# Redesigning a nanobody against the sulfurtransferase subunit TusC

Target, TusC from unclassified Enterobacteriaceae: MNKIAFIFSQAPYGNNSGQEGLDTIISISSFHEDIALFFIGDGIFQIIAKQKPEKILFPNYSISFSILNICNINDYFICSDSLKRLGLKNFDKKKYWTVPIKIIDSLFWKKKLNNYDKILHF

Starting nanobody: QVQLQESGGGLVQAGGSLRLSCAASGTTYSFVYMGWYRQAPGKERELVAGILYYGKTKYADSVKSRFTISRDNAKNTVYLQMNSLKPEDTAVYYCAAVDSRNYSNEYWGQGTQVTVSS

Structure prediction before any mutation:
């Protein structure tokens, strides 16, 4: 069984990297791959929850999370140093994210990634 | 303008069945994802079932084995077959879809009421 890591480093604005990554995840998930998502730098903006007063009746998670859930993706990692650099170090609660994140220190980032057979960048 | 229209809701006795349909109009593009969500009064909207364009599905644990989601890609239509209905399935059921060309384009129907009497 291949373990595949997807690294998102670009924001969702002004490019299609997030959609290209999701396209690839959806395609690969038909083969029952073990997939994990890693968010660093501006890639963190791919999974920040949008909250508006008129949207209180909807859960914080987007329909995009439903897509990822169908793909059996349960591991979502965020670089702690990127959170600090972006001024988001207090964003440690579920309500701030569209997916169930786990924050990992940059010192452990490379070690975590070494557990994967393939790494794709977006 | 894309619109989703649900149909097939209504009043049914416990143990009965209903089949919901949701047809998309206003587009010739396919949807990467279509799904059914429900909301009971005073509750959060929850996923019931979702389906990807190539047929992979996911169900809420509370409806697994009783509900079946399917889709007709040529008609941009998603279906929910609901069997062995229980009073706790009573809710407004909403159809949702995500555009294949832009995953930020999320569309919702206006909802259809399903009421299961004991």
């Amino acid at each position: 069984m291949n373990k595949i890591a997807f690294i998102f480093s670009q924001a969702p604005y002004g490019n299609n990297s997030g959609q290209e990554g999701l396209d690839t995840i959806i395609s690969i998930s038909s083969f029952h791959e073990d997939i994990a998502l890693f968010f660093i730098g501006d890639g963190i903006f791919q999974i920040i929850a949008k909250q508006k007063p008129e949207k209180i009746l909807f859960p914080n998670y987007s329909i995009s999370f439903s897509i990822l859930n169908i793909c059996n993706i349960n591991d979502y990692f965020i670089c702690s140093d990127s959170l600090k650099r972006l001024g988001l170090k207090n964003f440690d609660k579920k309500k701030y994210w569209t997916v169930p994140i786990k924050i990992i220190d940059s010192l452990f980032w490379k070690k975590k990634l070494n557990n994967y057979d393939k790494i794709l960048h977006f | 303008q894309v619109q989703l229209q649900e149909s097939g809701g209504g009043l049914v006795q416990a143990g009965g069945s209903l089949r919901l349909s949701c047809a998309a109009s206003g587009t010739t593009y396919s949807f990467v994802y279509m799904g059914w969500y429900r909301q009971a009064p005073g509750k959060e909207r929850e996923l019931v079932a979702g389906i990807l364009y190539y047929g992979k599905t996911k169900y809420a644990d509370s409806v697994k084995s009783r509900f079946t989601i399917s889709r007709d890609n040529a008609k941009n239509t998603v279906y929910l077959q609901m069997n062995s209905l229980k009073p706790e399935d009573t809710a407004v059921y909403y159809c949702a879809a995500v555009d294949s060309r832009n995953y930020s384009n999320e569309y919702w129907g206006q909802g259809t009421q399903v009421t299961v009497s004991s």

The site is mostly helical and spans two stretches of the target. One carries Q19, L22, D23, I26, S27, S29 and S30; the other runs from loop residue N60 through Y61, I63, S64, I67 and I70 to C71. Numbering is sequential along each chain and follows no antibody scheme.

All structures and binding outcomes described here are computed, and none is measured. Each trial changes residues of the binder and is compared with the current lead, the best design so far.

## Trial 1: Y33R and Y54R

In CDR1, Y33 lies against target I63, S66, I67 and I70. In CDR2, Y54 rests on target I26 and S30 and hydrogen-bonds to S29 and the I26 backbone. With arginine at both positions, the variant is inferior by the score.

R33 retains only target I67 and I70, and R54 finds no lasting contact. Flexible, charged chains probably cover these isoleucines less well than aromatic rings do.

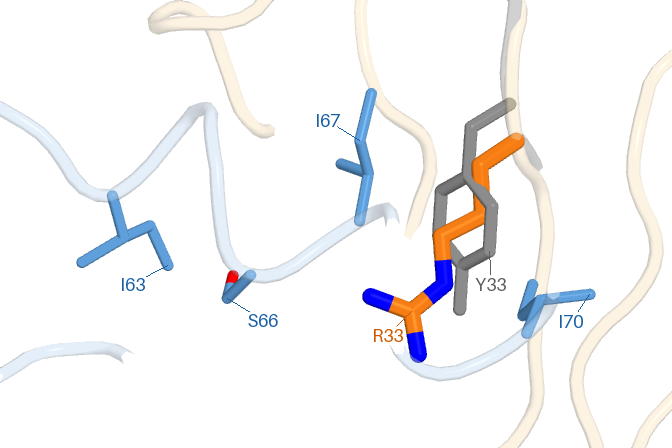
Y33R beside target I63, S66, I67 and I70, with the old side chain gray, the new one orange and target residues blue. Throughout, dashed lines are the polar contacts of just the one model drawn; only those that persist from model to model count as bonds in the text.

## Trial 2: Y54H and S100K

Histidine replaces Y54 beside target I26, S29 and S30, and lysine replaces CDR3 residue S100, whose backbone hydrogen-bonds to target Q19. The score is essentially unchanged, and the starting design remains the current lead.

H54 only grazes target I26, as K100 does Q19. Binder E106, however, gains hydrogen bonds to the backbone of target I63 and S64, which may offset the losses.

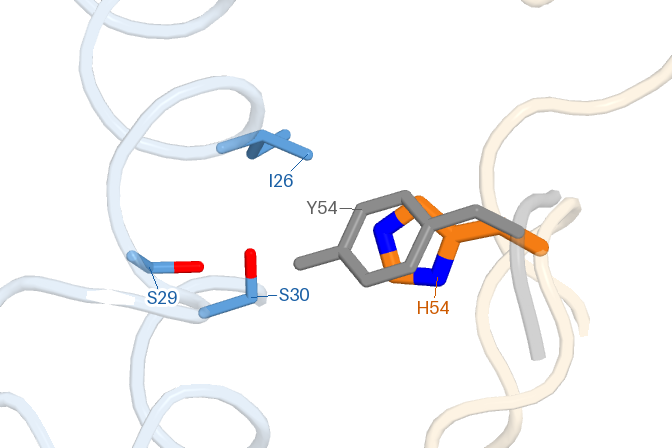
Y54H with target I26, S29 and S30.

## Trial 3: T57S and K58A

Both changes shorten CDR2 side chains near target I70, which T57 brushes and K58 leans against. The modelled interface improves, and both are carried forward.

S57 and A58 keep those same contacts, while binder framework residue L47 now meets target S66. A methyl group may be all that I70 needs here, without lysine's length and charge, although the two changes cannot be separated.

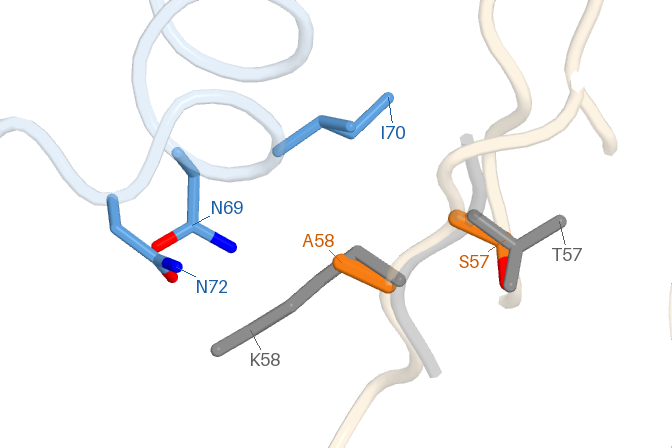
K58A and T57S with target N69, I70 and N72.

## Trial 4: A96K and Y103T

In CDR3, A96 scarcely reaches target I63. Y103 lies across target Q19, L22, D23 and I26, hydrogen-bonding to D23 and, through its own backbone, to Q19. The variant is far inferior by the score.

No binding arrangement is predicted with confidence. Threonine is probably too short to replace the ring, and lysine may bring unwanted bulk and charge near target I63.

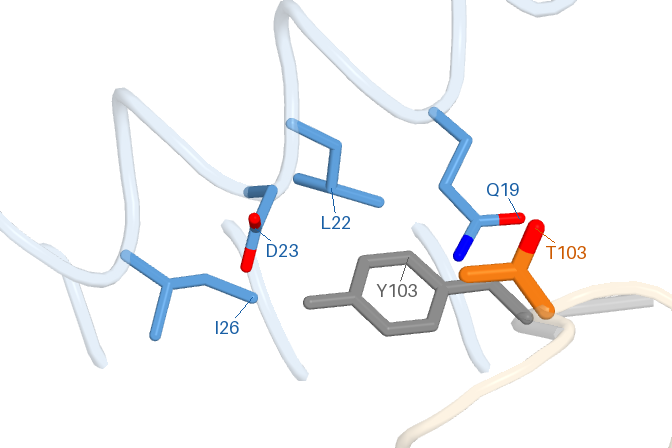
Y103T laid onto the earlier design's pose, with target Q19, L22, D23 and I26.

## Trial 5: A58D and Y103E

Acidic residues replace A58, which contacts target I70, and Y103, the hydrogen-bond partner of target D23. The modelled interface deteriorates sharply.

The nanobody can no longer be placed reliably. E103 would plausibly repel target D23, while D58 would set a charge against a hydrocarbon surface; either could be responsible.

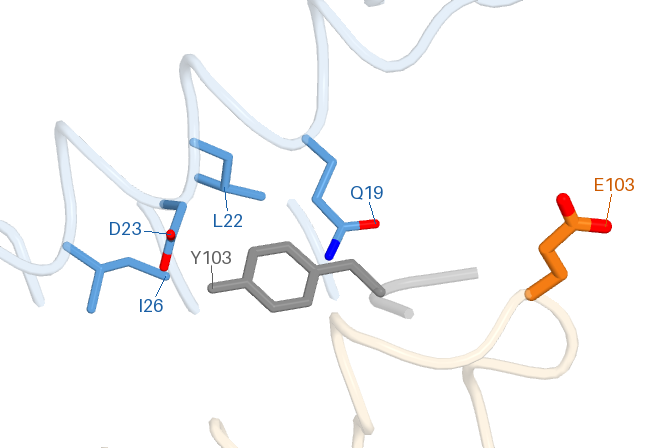
Y103E superimposed on the earlier design's pose, with target Q19, L22, D23 and I26.

## Trial 6: S100R and E106W

In the current lead, S100 only skims target Q19, and E106, also in CDR3, rests on target I63. The new pair is superior by the score, and both changes are kept.

The binder shifts. W106 spreads over target I63, S64 and I67 and hydrogen-bonds to S64, whereas R100 still only skims Q19. Binder L52 gains target I26 and binder Y103 gains Y61, while Y33 leaves target I63 and S66. Tryptophan is the likelier contributor, since its broad ring suits isoleucines and its NH can bond to serine, but it is not tested alone.

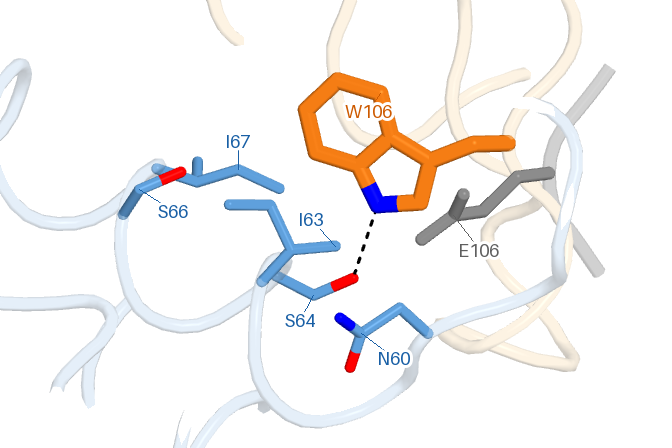
E106W with target N60, I63, S64, S66 and I67.

## Trial 7: R101G and S104E

The backbone of CDR3 residue R101 hydrogen-bonds to target Q19, and S104 sits at the fringe of target P59, N60 and Y61. With these changes the modelled interface deteriorates greatly.

G101 makes only slight contact with target Q19. E104 hydrogen-bonds to target S62 and S64, but binder Y103 loses its packing against Y61 and S64. Glycine may loosen the loop, or glutamate may pull it aside. New hydrogen bonds need not mean a better design.

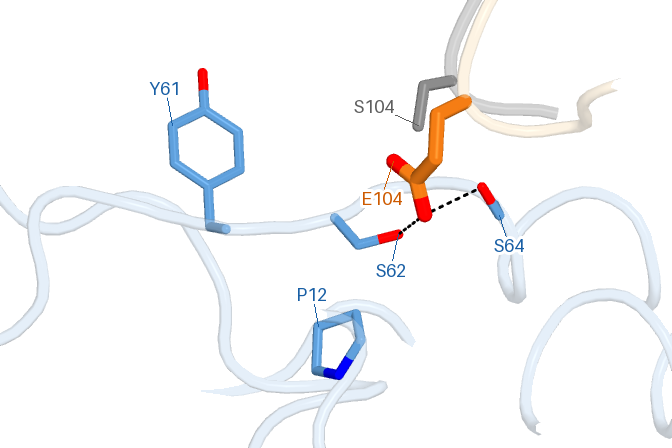
S104E with target P12, Y61, S62 and S64.

## Trial 8: Y29F and Y54F

Each change removes a hydroxyl. Binder Y29, in CDR1, has no persistent target contact, while Y54 now lies against target I26, S29 and S30 and hydrogen-bonds to the backbone of I26 and S30. By the score, the variant is far inferior.

F29 stays off the target, and F54 retains only packing against target S30. The lost hydrogen bonds at position 54 are a likely cause, though an indirect effect of F29 remains possible.

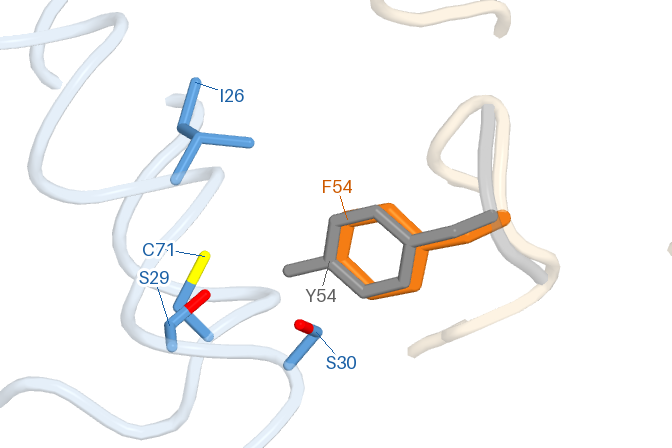
Y54F with target I26, S29, S30 and C71.

## Trial 9: Y54F and S104E

Y54 loses the hydroxyl that bonds to the target backbone, and glutamate replaces S104 at the edge of target P59, N60 and Y61. The modelled interface deteriorates markedly.

F54 meets target I26 and S30 without hydrogen bonds. E104 lies against target Y61, which binder Y103 releases along with S64. Both phenylalanine variants suggest that the hydroxyl matters in this lead, although E104 may share the cost, and trial 2 shows an earlier design tolerating the loss of Y54's bonds.

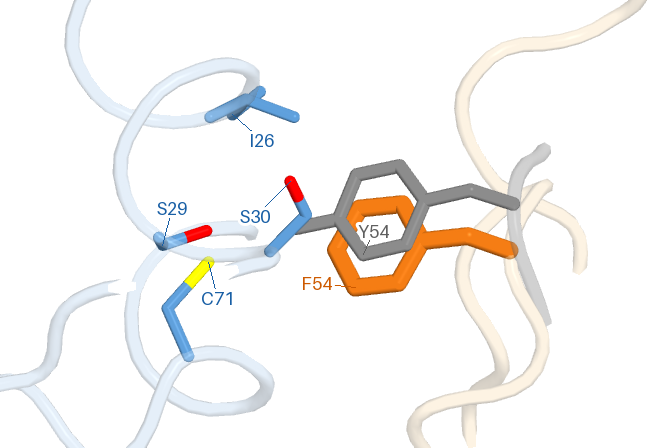
Y54F near target I26, S29, S30 and C71.

## Trial 10: Y54H and W106D

Histidine replaces Y54 beside target I26, S29 and S30, and aspartate replaces W106, which covers target I63, S64 and I67. The result is inferior by the score.

The binder shifts, and Y33 regains target I63 and S66. H54 keeps a hydrogen bond to the target I26 backbone, while D106 touches only I63. Histidine may partly stand in for tyrosine as a donor, but a small acid probably cannot replace tryptophan's nonpolar surface.

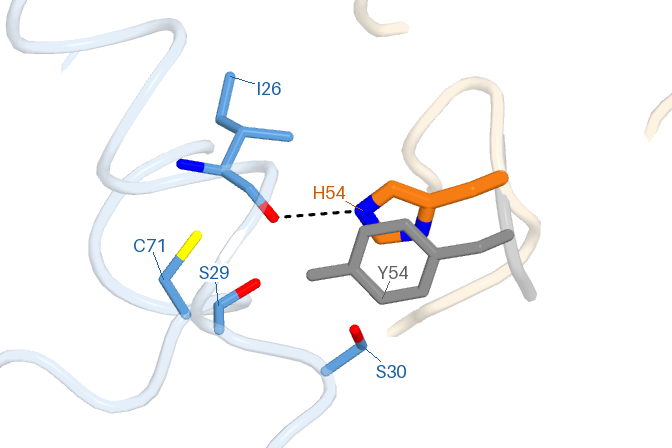
Y54H with target I26, S29, S30 and C71.

## Trial 11: Y33F and S57F

Y33 rests on target I67 and I70, and S57 brushes I70. Phenylalanine at both positions is far inferior by the score.

F33 keeps only target I70, F57 has no stable contact, and binder V32 and L52 both lose target I26. The missing hydroxyl or the added bulk may disturb how CDR1 and CDR2 sit together.

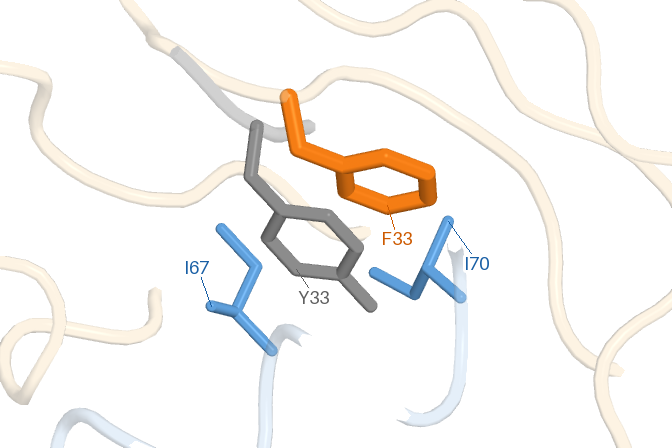
Y33F with target I67 and I70.

## Trial 12: S57A and A58Y

Both positions face target I70, S57 marginally and A58 directly. The modelled interface deteriorates severely.

A57 makes no lasting contact. Y58 reaches target I70 and C71, but the binder moves, and its L52 and K56 lose I70. The large ring seems to gain its contacts at its neighbours' expense.

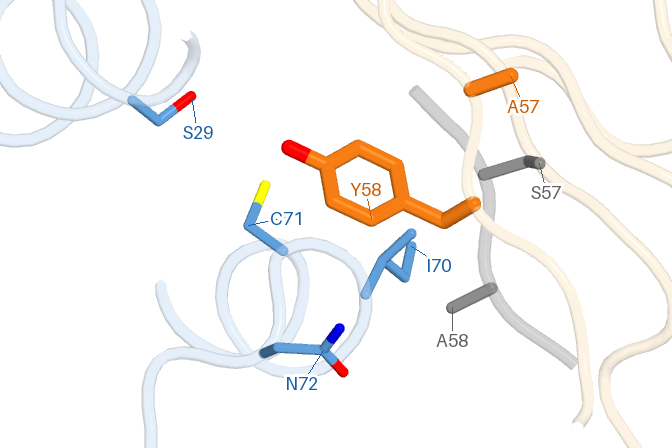
A58Y and S57A with target S29, I70, C71 and N72.

## Trial 13: L52I and R101M

L52, in CDR2, bridges target I26 and I70, and the R101 backbone bonds to target Q19. The variant is about level by the score, so the current lead stays.

I52 contacts target I70 and C71, and M101 only grazes Q19. New hydrogen bonds, from binder Y54 to target S29 and from binder K56 to the target C71 backbone, may balance what is lost.

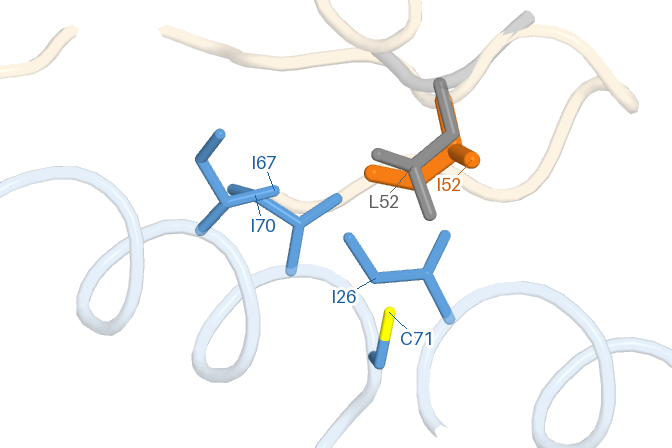
L52I with target I26, I67, I70 and C71.

## Trial 14: G50Y and K56M

In CDR2, G50 lies just within reach of target I70. K56 runs along target I70 and C71 and hydrogen-bonds to the S29 backbone. This pair proves far inferior by the score.

The prediction yields no trustworthy complex. Methionine cannot donate lysine's hydrogen bond, and tyrosine may not fit in a space occupied by glycine.

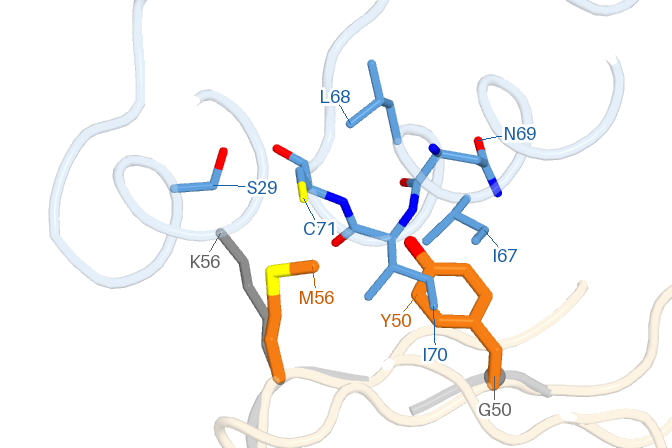
K56M and G50Y laid onto the earlier design's pose, with target S29, I67, L68, N69, I70 and C71.

## Trial 15: Y33L, G50L and Y103H

Y33 contacts target I67 and I70, and G50 grazes I70. Y103 now spans both stretches of the target, from Q19, L22, D23 and I26 to Y61 and S64. The modelled interface deteriorates steeply.

No dependable placement emerges, so contacts cannot identify the cause. Smaller side chains at 33 and 103 may leave gaps, and leucine at 50 may crowd the interface.

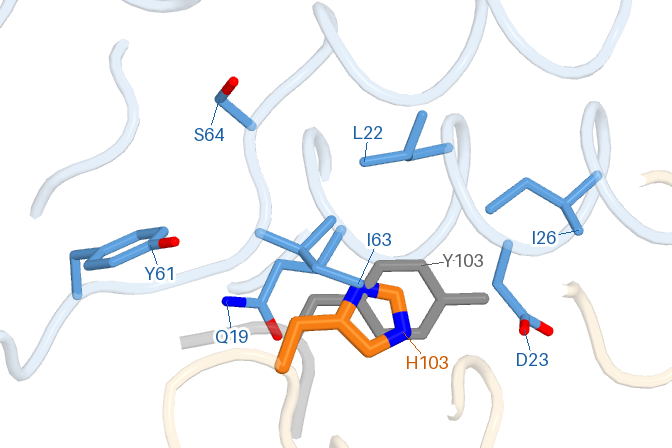
Y103H with target Q19, L22, D23, I26, Y61, I63 and S64.

## Trial 16: V98L, R101G and S104E

In CDR3, V98 rests on target I67, the R101 backbone bonds to target Q19, and S104 skirts target P59, N60 and Y61. The variant is superior by the score and becomes the current lead.

L98 only brushes target S64 and I67, G101 has no persistent contact, and E104 lies against target N60 and Y61. Trial 7 makes the same changes to the same lead except for V98L, so leucine accounts for the reversal in this background. Its sparse contacts do not explain why; it may help shape the loop.

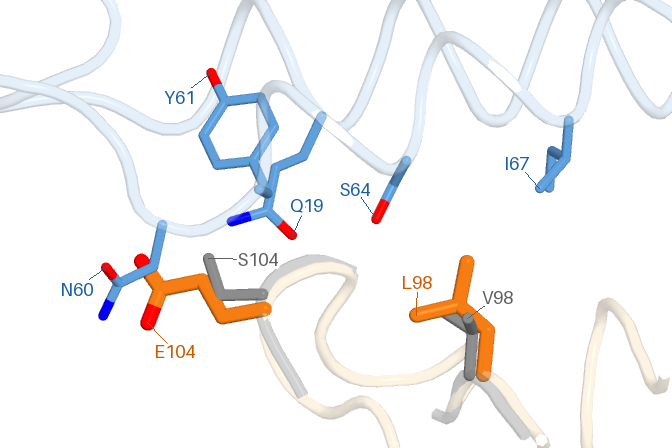
S104E and V98L with target Q19, N60, Y61, S64 and I67.

## Trial 17: V32D and W106Y

V32, in CDR1, contacts target I26, while W106 covers target I63, S64 and I67 and hydrogen-bonds to S64. The modelled interface deteriorates drastically.

The binder's position becomes uncertain. A charge beside target I26 is probably costly, and tyrosine may not reproduce tryptophan's fit.

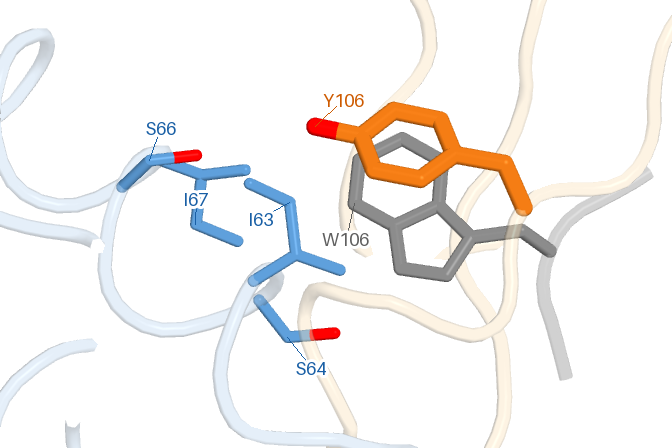
W106Y superimposed on the earlier design's pose, with target I63, S64, S66 and I67.

## The final design

The best design comes from trial 16 and carries T57S, K58A, V98L, S100R, R101G, S104E and E106W. It is far superior to the start by the score, and its interface is predicted with confidence.

Final nanobody: QVQLQESGGGLVQAGGSLRLSCAASGTTYSFVYMGWYRQAPGKERELVAGILYYGKSAYADSVKSRFTISRDNAKNTVYLQMNSLKPEDTAVYYCAALDRGNYENWYWGQGTQVTVSS

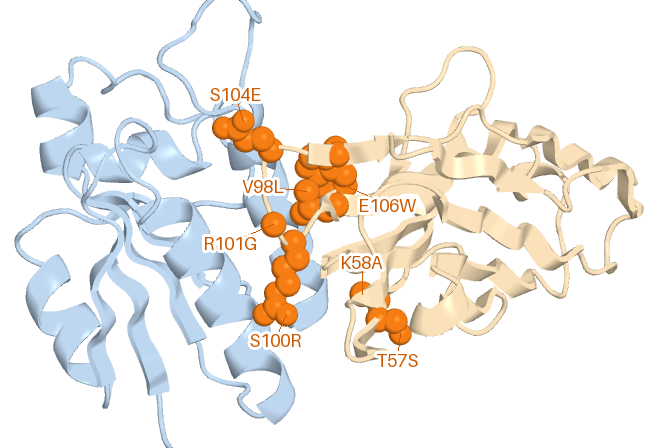
The final complex, with the target pale blue, the binder pale orange and side chains that differ from the start as orange spheres.

## What TusC wants from a binder

The predictions favor aromatic side chains that can also hydrogen-bond. Binder Y103 covers target Q19, L22, D23 and I26 and bonds to D23. Y54 bonds to target S29 and the backbone of I26 and S30, and W106 covers target I63 and I67 while bonding to S64.

Around these, the favored surface is largely nonpolar. Binder V32 and L52 meet target I26, and binder Y33, L52, A58 and the stem of K56 surround target I70. Charges appear acceptable beside polar partners: in the final model, K56 bonds to the target S29 backbone, R100 forms a salt bridge with target D23 and a hydrogen bond to S27, and E104 sits against target N60 and Y61. The pairing of G101 and E104 is favored only alongside L98.

The predictions disfavor variants that add bulk at binder positions 50, 57 or 58, place acids against the target's isoleucines, put phenylalanine at 54, or replace Y33, Y103 or W106. Because these changes are tested in combinations, each is a likely hazard whose individual cost remains unknown.